# Changing a minibinder against a Bacteroidota SCP domain-containing protein

A strand tyrosine stands out at this site on the target, an SCP domain-containing protein from Bacteroidota: the starting minibinder pairs a short strand with its backbone and also rests a helix against it. Every structure and outcome here is computed, and none is measured.

Target sequence: MLFLLFTASCSAEEPGDELMFSRSKLLREVNSARNKGRFCGTKWYKAVNPVKWNQQLELAARDHSKDMFDNQFFSHTGSDGKNVDDRIYTQHYFWSACGENVAYGALYEDEVMKEWLKSPGHCVNIMNPAYTEMGAWLTGMYWTQVFAKPQ

Starting binder: DDNENDFSDEALVKLLMSIVKDDPASDEEKEEVKETLKAILKKMTPSQKKDAKRLIRYLKNNADPSKPKIKLARKILHSLKHLPLGKVKVEQ

Backbone model:
């Protein structure tokens, strides 16, 4: 999706979208969590298959993290009233299952993963056997983590 | 042209103020941004100042040029106020 960008402010056409996080580190932490049994709250979840990183899910996560930062709110519902399923569809990812975790206030992958795994509902999303792919984004301390299974 | 290894309050103030250098906001508004950052930095550890610099630099480099830079600086300050608190919120 390379197209018209900030041509007046940058000397290069290639977008230099630097990440504030490591895709590989976050993916490794998710799959380390999925690779062994654990409690989510009081319910036991057995080990599940790893997920793969997906660029369309990443872009859906990017849209939401930027929305939360730009408009200074914290919610699964975007400023346009849309939710994760709409955002994934907008990226031309046709899901049969999807889920989302959001967080605010962490700058590092291990910090945000620790808090998500401590929260039963977020832990359930991470441990969900239906999901095969994920993406995530961090903007201004707003994390969005998206899981899905394609149709 | 900032020094990657300079995490002094002066360096962080200079970095944030570079965001609003050419913004049409009043001198009073820009001074408020500067003084707010100084107050926040007094509450930070050296490690938190490194994190603050990384956050400011990232948001500066990825700013939407069509949006007012003074608003970006204020959003950055809002995030930085949270950093010394060390709290992470999650949303079900």
């Amino acid at each position: 999706m390379l197209f018209l960008l900030f041509t007046a402010s940058c000397s290069a056409e290639e977008p230099g979208d630097e990440l504030m996080f490591s895709r590989s580190k976050l993916l490794r932490e998710v799959n380390s969590a999925r690779n062994k049994g654990r409690f989510c709250g009081t319910k036991w979840y057995k080990a599940v298959n790893p997920v793969k990183w997906n660029q369309q899910l990443e872009l859906a996560a990017r849209d939401h993290s930027k929305d939360m930062f730009d408009n200074q709110f914290f919610s699964h519902t975007g400023s346009d009233g849309k939710n994760v399923d709409d955002r994934i569809y907008t990226q031309h990812y046709f899901w049969s299952a999807c889920g989302e975790n959001v967080a605010y206030g962490a700058l590092y992958e291990d910090e945000v993963m620790k808090e998500w795994l401590k929260s039963p509902g977020h832990c359930v999303n991470i441990m969900n056997p239906a999901y095969t792919e994920m993406g995530a984004w961090l903007t201004g301390m707003y994390w969005t983590q998206v899981f899905a299974k394609p149709q | 042209d900032d020094n990657e290894n300079d995490f002094s309050d002066e360096a962080l103030v200079k970095l944030l103020m570079s965001i609003v250098k050419d913004d049409p906001a009043s001198d009073e508004e820009k001074e408020e941004v500067k003084e707010t950052l100084k107050a926040i930095l007094k509450k930070m550890t050296p490690s938190q100042k490194k994190d603050a610099k990384r956050l400011i630099r990232y948001l500066k480099n990825n700013a939407d040029p069509s949006k007012p830079k003074i608003k970006l600086a204020r959003k950055i300050l809002h995030s930085l106020k949270h950093l010394p608190l060390g709290k992470v919120k999650v949303e079900q």

Each trial changes the reference, meaning the best binder so far.

1. L37I+H82Q+K89L. Binder Leu37 in helix 2 has no steady target contact, His82 in helix 4 touches target Tyr104 and Gly105, and Lys89 in the strand lies against target Phe74 and Tyr104. Predicted affinity goes up, and this becomes the reference. Gln82 adds target Met141, while Leu89 keeps the aromatic contacts and the backbone pairing with Tyr104. Leucine plausibly suits those rings, but the credit cannot be assigned.

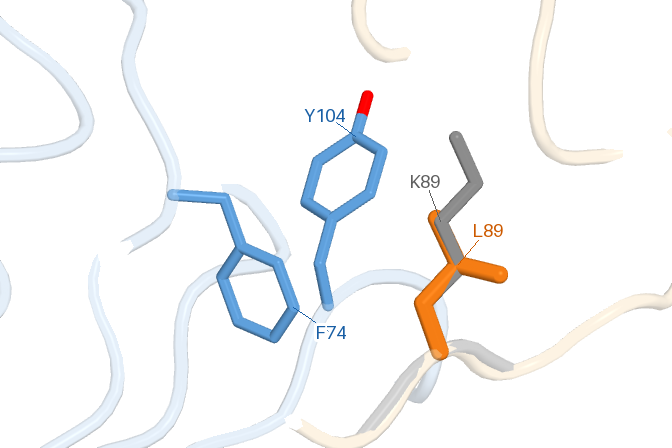
K89L beside target Phe74 and Tyr104, with the old side chain gray, the new one orange and target residues blue. The close-ups each come from a single predicted structure, whose polar contacts are dashed; the text goes by what most predictions agree on, which may be fewer bonds.

2. L59I+S79I+L83Q. Leu59 in binder helix 3 touches target Phe69 and Gly140; in helix 4, Ser79 and Leu83 meet target Met141, and Leu83 also reaches target Leu107. The modelled interaction is severely undermined, and the reference stays. No reliable pose emerges. Branching near the backbone may fit these helices poorly, or glutamine may sacrifice hydrophobic packing.

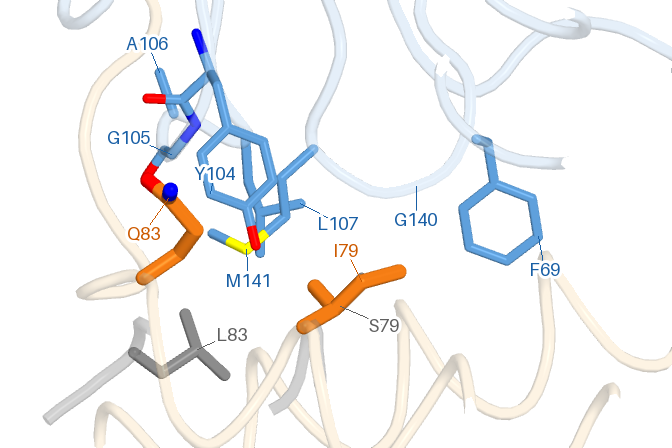
S79I+L83Q laid onto the earlier pose, near target Tyr104, Leu107 and Met141.

3. D51L+Y58V+Q82L. In binder helix 3, Asp51 touches target Leu107 and hydrogen-bonds to Tyr108, while Tyr58 lies along target Glu18, Leu19 and Met20. Gln82 meets target Tyr104, Gly105 and Met141. With these changes, the target is predicted to be engaged far worse than by the reference, which stands. The binder cannot be placed with confidence, so contacts cannot identify the cause.

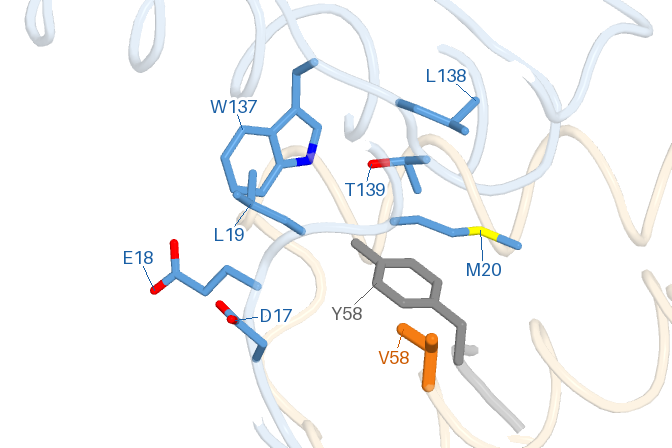
Y58V laid onto the earlier pose, near target Glu18, Leu19 and Met20.

4. L55Y+L72Y+E91M. Binder Leu55 in helix 3 touches target Gly140 and Met141, Leu72 in helix 4 meets target Phe69, and Glu91 in the strand contacts target Phe74, His76 and Val102. The computed interface is likely worse than the reference's, and the changes are dropped. All three replacements keep those partners, and Tyr55 adds target Leu107, but binder Gln82 loses Met141. The larger rings may shift the helices.

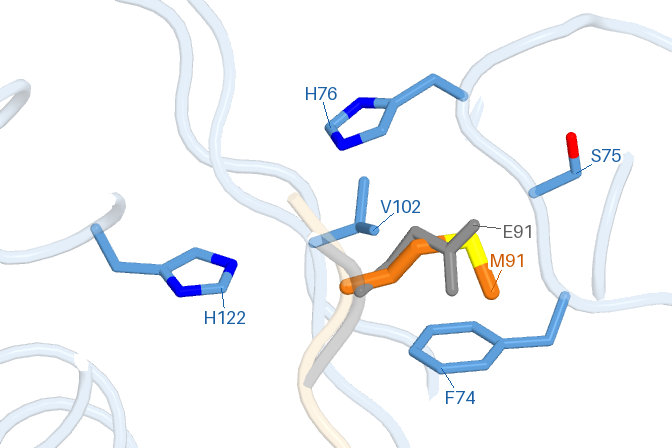
E91M among target Phe74, His76 and Val102.

5. S79D+V88I. Binder Ser79 touches target Met141, and Val88, in the loop before the strand, touches target Ala106 and Glu115. The pair makes for a far better predicted binder and becomes the reference. Asp79 hydrogen-bonds to target Tyr104 and the Met141 backbone, Ile88 extends to target Glu111, and binder His78 now rests on Tyr104. A carboxylate finding well-placed donors is an attractive explanation, although the larger isoleucine may contribute too.

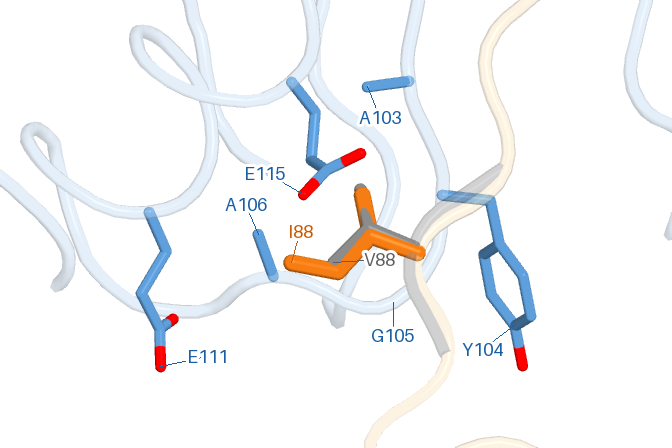
V88I beside target Ala106, Glu111 and Glu115.

6. L72K. Binder Leu72 sits against target Phe69. The variant shows a large loss of predicted affinity and is discarded. Lys72 only grazes the target, binder Leu59 loses target Phe69 and Gly140, and binder His78 loses a hydrogen bond to Tyr104. The two leucines probably form a hydrophobic cluster with Phe69 that a charge disrupts.

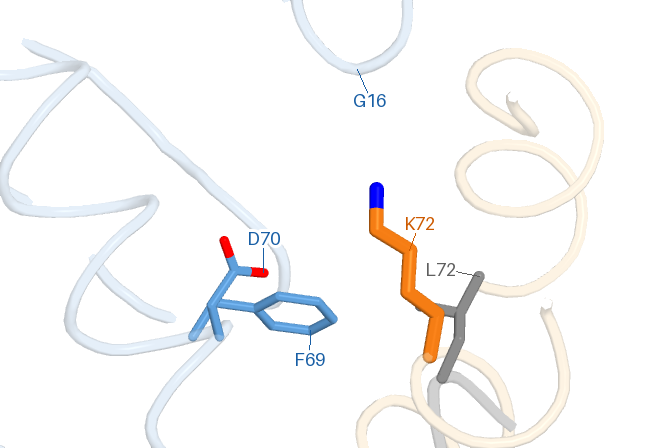
L72K near target Gly16, Phe69 and Asp70.

7. D51Q+R54K+L55V. Along binder helix 3, Asp51 hydrogen-bonds to target Tyr108, Arg54 bonds to the backbone of target Met20 and Leu107, and Leu55 touches target Met20 and Gly140. Predicted affinity falls sharply, leaving the reference in place. Gln51 keeps its packing without the hydrogen bond, Lys54 only brushes Met20, and Val55 trades Gly140 for Leu107. Any of these losses could loosen the helix.

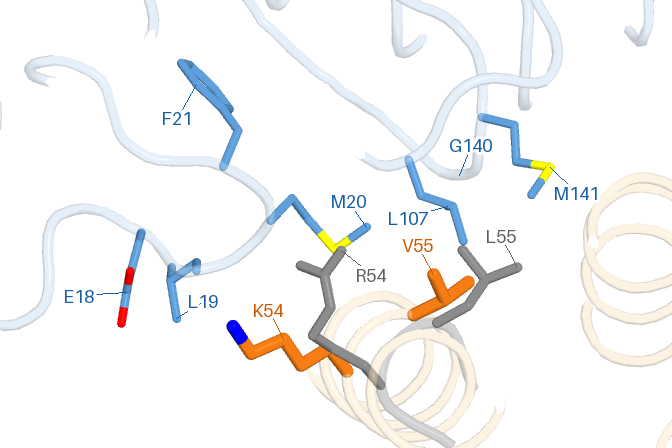
R54K+L55V near target Met20, Leu107 and Gly140.

8. Y58V. Binder Tyr58 lies against target Leu19 and Met20. The modelled interaction is reinforced, and the change is carried forward. Val58 touches target Glu18 and Met20, while binder Asn62 gains contact with target Asp17 and Glu18, including a hydrogen bond to the Glu18 backbone. A smaller side chain apparently lets this target loop settle against helix 3. That suggests trial 3 suffered from its other changes, though its reference differed.

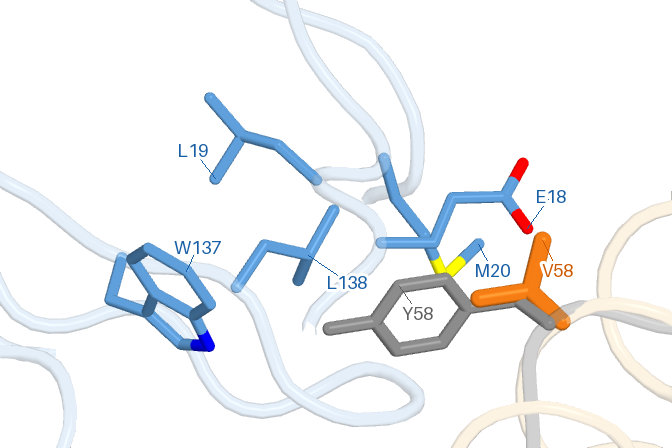
Y58V beside target Glu18, Leu19 and Met20.

9. R54F+I88L. Binder Arg54 rests on target Met20 and bonds to its backbone; Ile88 touches target Ala106, Glu111 and Glu115. With both changes in place, predicted engagement is far poorer, and the reference holds. Neither new residue makes steady contact, binder Leu55 leaves Met20, and binder His78 loses its hydrogen bonds to target Gln72 and Tyr104. Such scattered losses suggest a shifted binder, with either change a possible cause.

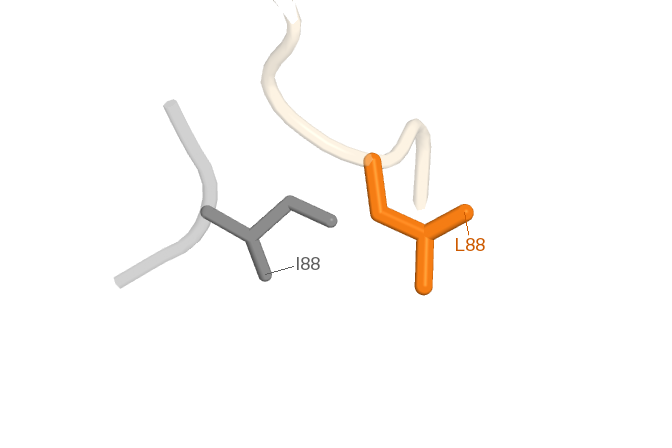
I88L with the old binder laid onto the new pose, where no target residue is close enough to draw.

10. R54M. This replaces the same binder arginine, with its hydrogen bond to the target Met20 backbone. The computed interface is likely about equal to that of the reference, which is retained. Met54 only skims target Met20 and Tyr108. The arginine's bond therefore seems dispensable, and its loss alone is unlikely to explain trials 7 and 9.

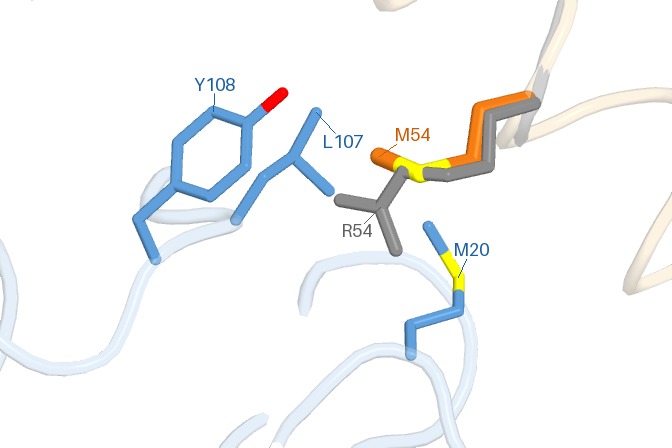
R54M near target Met20, Leu107 and Tyr108.

11. D51P+I76G. Binder Asp51 contacts target Leu107 and Tyr108, while Ile76 in helix 4 scarcely reaches target Phe69. The result is a far worse predicted binder, which is set aside. Pro51 keeps only packing with Tyr108, binder Leu55 slips from target Met20 and Gly140 to Met141, and Val58 leaves target Glu18. The missing Tyr108 hydrogen bond may matter, but proline and glycine can also destabilize helices.

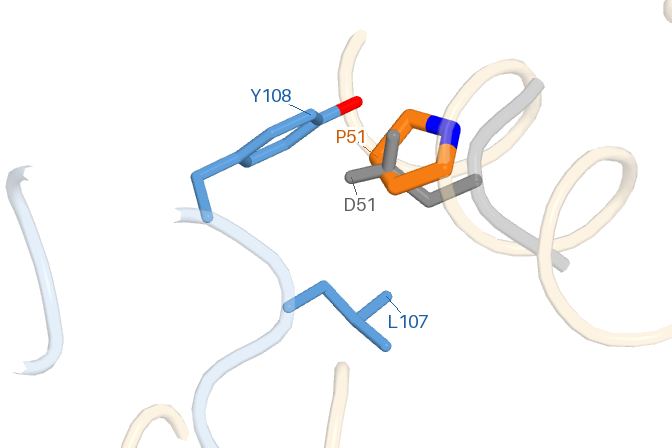
D51P beside target Leu107 and Tyr108.

12. L55Y+D79N. Binder Leu55 touches target Met20 and Gly140, and Asp79 bonds to target Tyr104 and the Met141 backbone. Predicted affinity suffers a large loss, so neither change is kept. Tyr55 exchanges Met20 for Met141. Asn79 bonds to target Gln72, Tyr104 and Tyr142 but releases Met141, and binder His78 loses its bonds to Gln72 and Tyr104. The amide may rearrange this network unfavorably, although Tyr55 also accompanies the decline in trial 4.

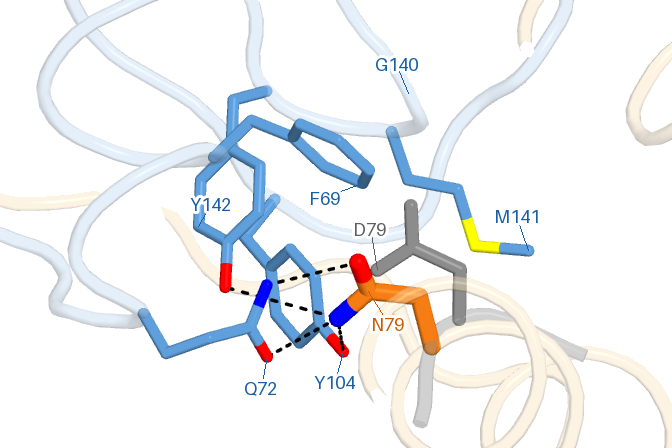
D79N among target Gln72, Tyr104, Met141 and Tyr142.

13. Q92E. The binder's terminal Gln92 lightly touches target His76, Ser119 and His122. Predicted affinity is essentially flat, and the reference stays. Glu92 hydrogen-bonds to Ser119, but a bond at a presumably mobile chain end may offer little over bonding to water.

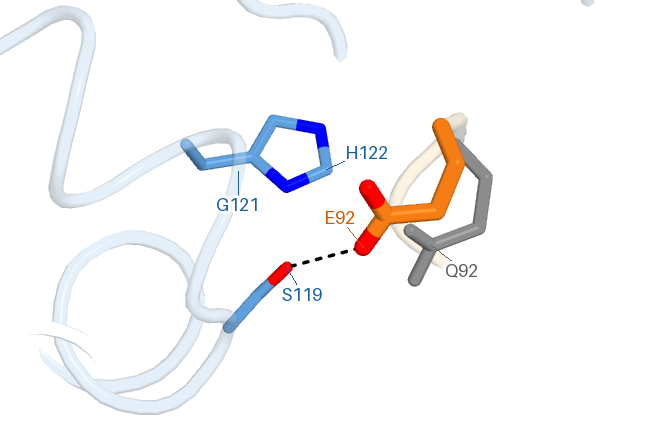
Q92E near target Ser119, Gly121 and His122.

14. N62G+L89K+E91D. Binder Asn62 in helix 3 contacts target Asp17 and Glu18, Leu89 touches target Phe74 and Tyr104, and Glu91 meets target Phe74, His76 and Val102. The interaction's modelled strength is largely undisturbed, and the changes are not adopted. Gly62 and Asp91 make only glancing contact, but Lys89 preserves the backbone pairing with Tyr104. New hydrogen bonds, from the binder Val90 backbone to target His122 and from Gln92 to target Ser75, may compensate.

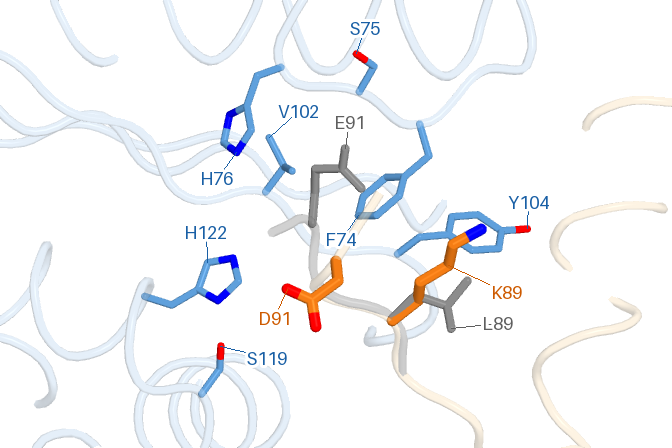
L89K+E91D near target Phe74, Tyr104 and His122.

15. N62K+L89Y. Binder Asn62 bonds to the target Glu18 backbone, and Leu89 lies against target Phe74 and Tyr104. The target is predicted to be engaged about as well as by the reference, which remains. Lys62 and Tyr89 preserve those contacts, though binder Val58 loses Glu18. Position 89 probably tolerates variety because its pairing with Tyr104 uses only backbone atoms.

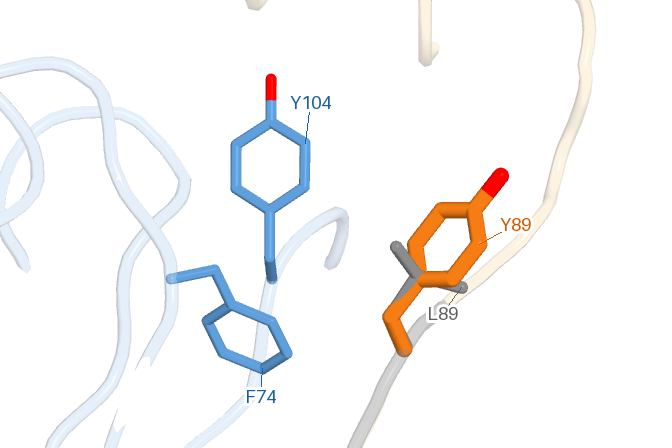
L89Y beside target Phe74 and Tyr104.

The best design overall comes from trial 8 and carries L37I+Y58V+S79D+H82Q+V88I+K89L. It is predicted to bind far better than the start, with a confidently modelled interface.

Final binder: DDNENDFSDEALVKLLMSIVKDDPASDEEKEEVKETIKAILKKMTPSQKKDAKRLIRVLKNNADPSKPKIKLARKILHDLKQLPLGKILVEQ

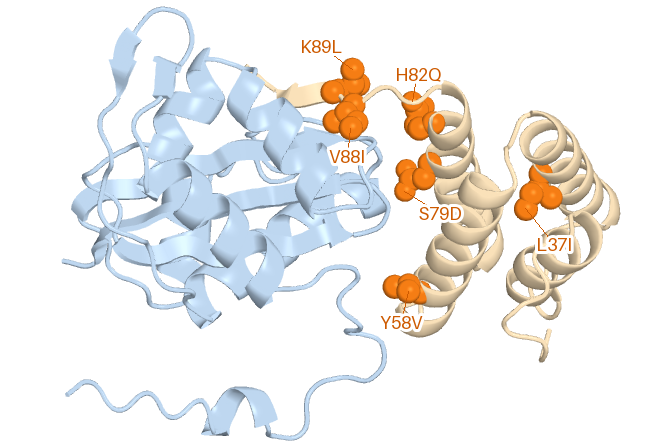
The whole final complex, with the target pale blue, the binder pale orange and side chains that differ from the start as orange spheres.

The predictions favor two binder helices and a short strand around target Tyr104. On helix 4, they favor aspartate at 79, bridging Tyr104 and the target Met141 backbone, flanked by His78 and Gln82. Its gain comes jointly with Ile88, beside target Ala106, Glu111 and Glu115. Target Phe69 appears to want hydrophobic cover from binder Leu59 and Leu72. On helix 3, valine is preferred to tyrosine at 58, against target Glu18 and Met20. Binder Asp51 and Leu55 look worth keeping, since every variant replacing either fares worse, though never in isolation.

The strand keeps its backbone pairing with Tyr104, with binder Val90 against target Trp116 and His122. Binder positions 62, 89, 91 and 92 allow some variety, and 54 accepts methionine. The predictions argue most directly against lysine at 72 and, less certainly, against tyrosine at 55, replacing Asp79, or putting proline and glycine at 51 and 76.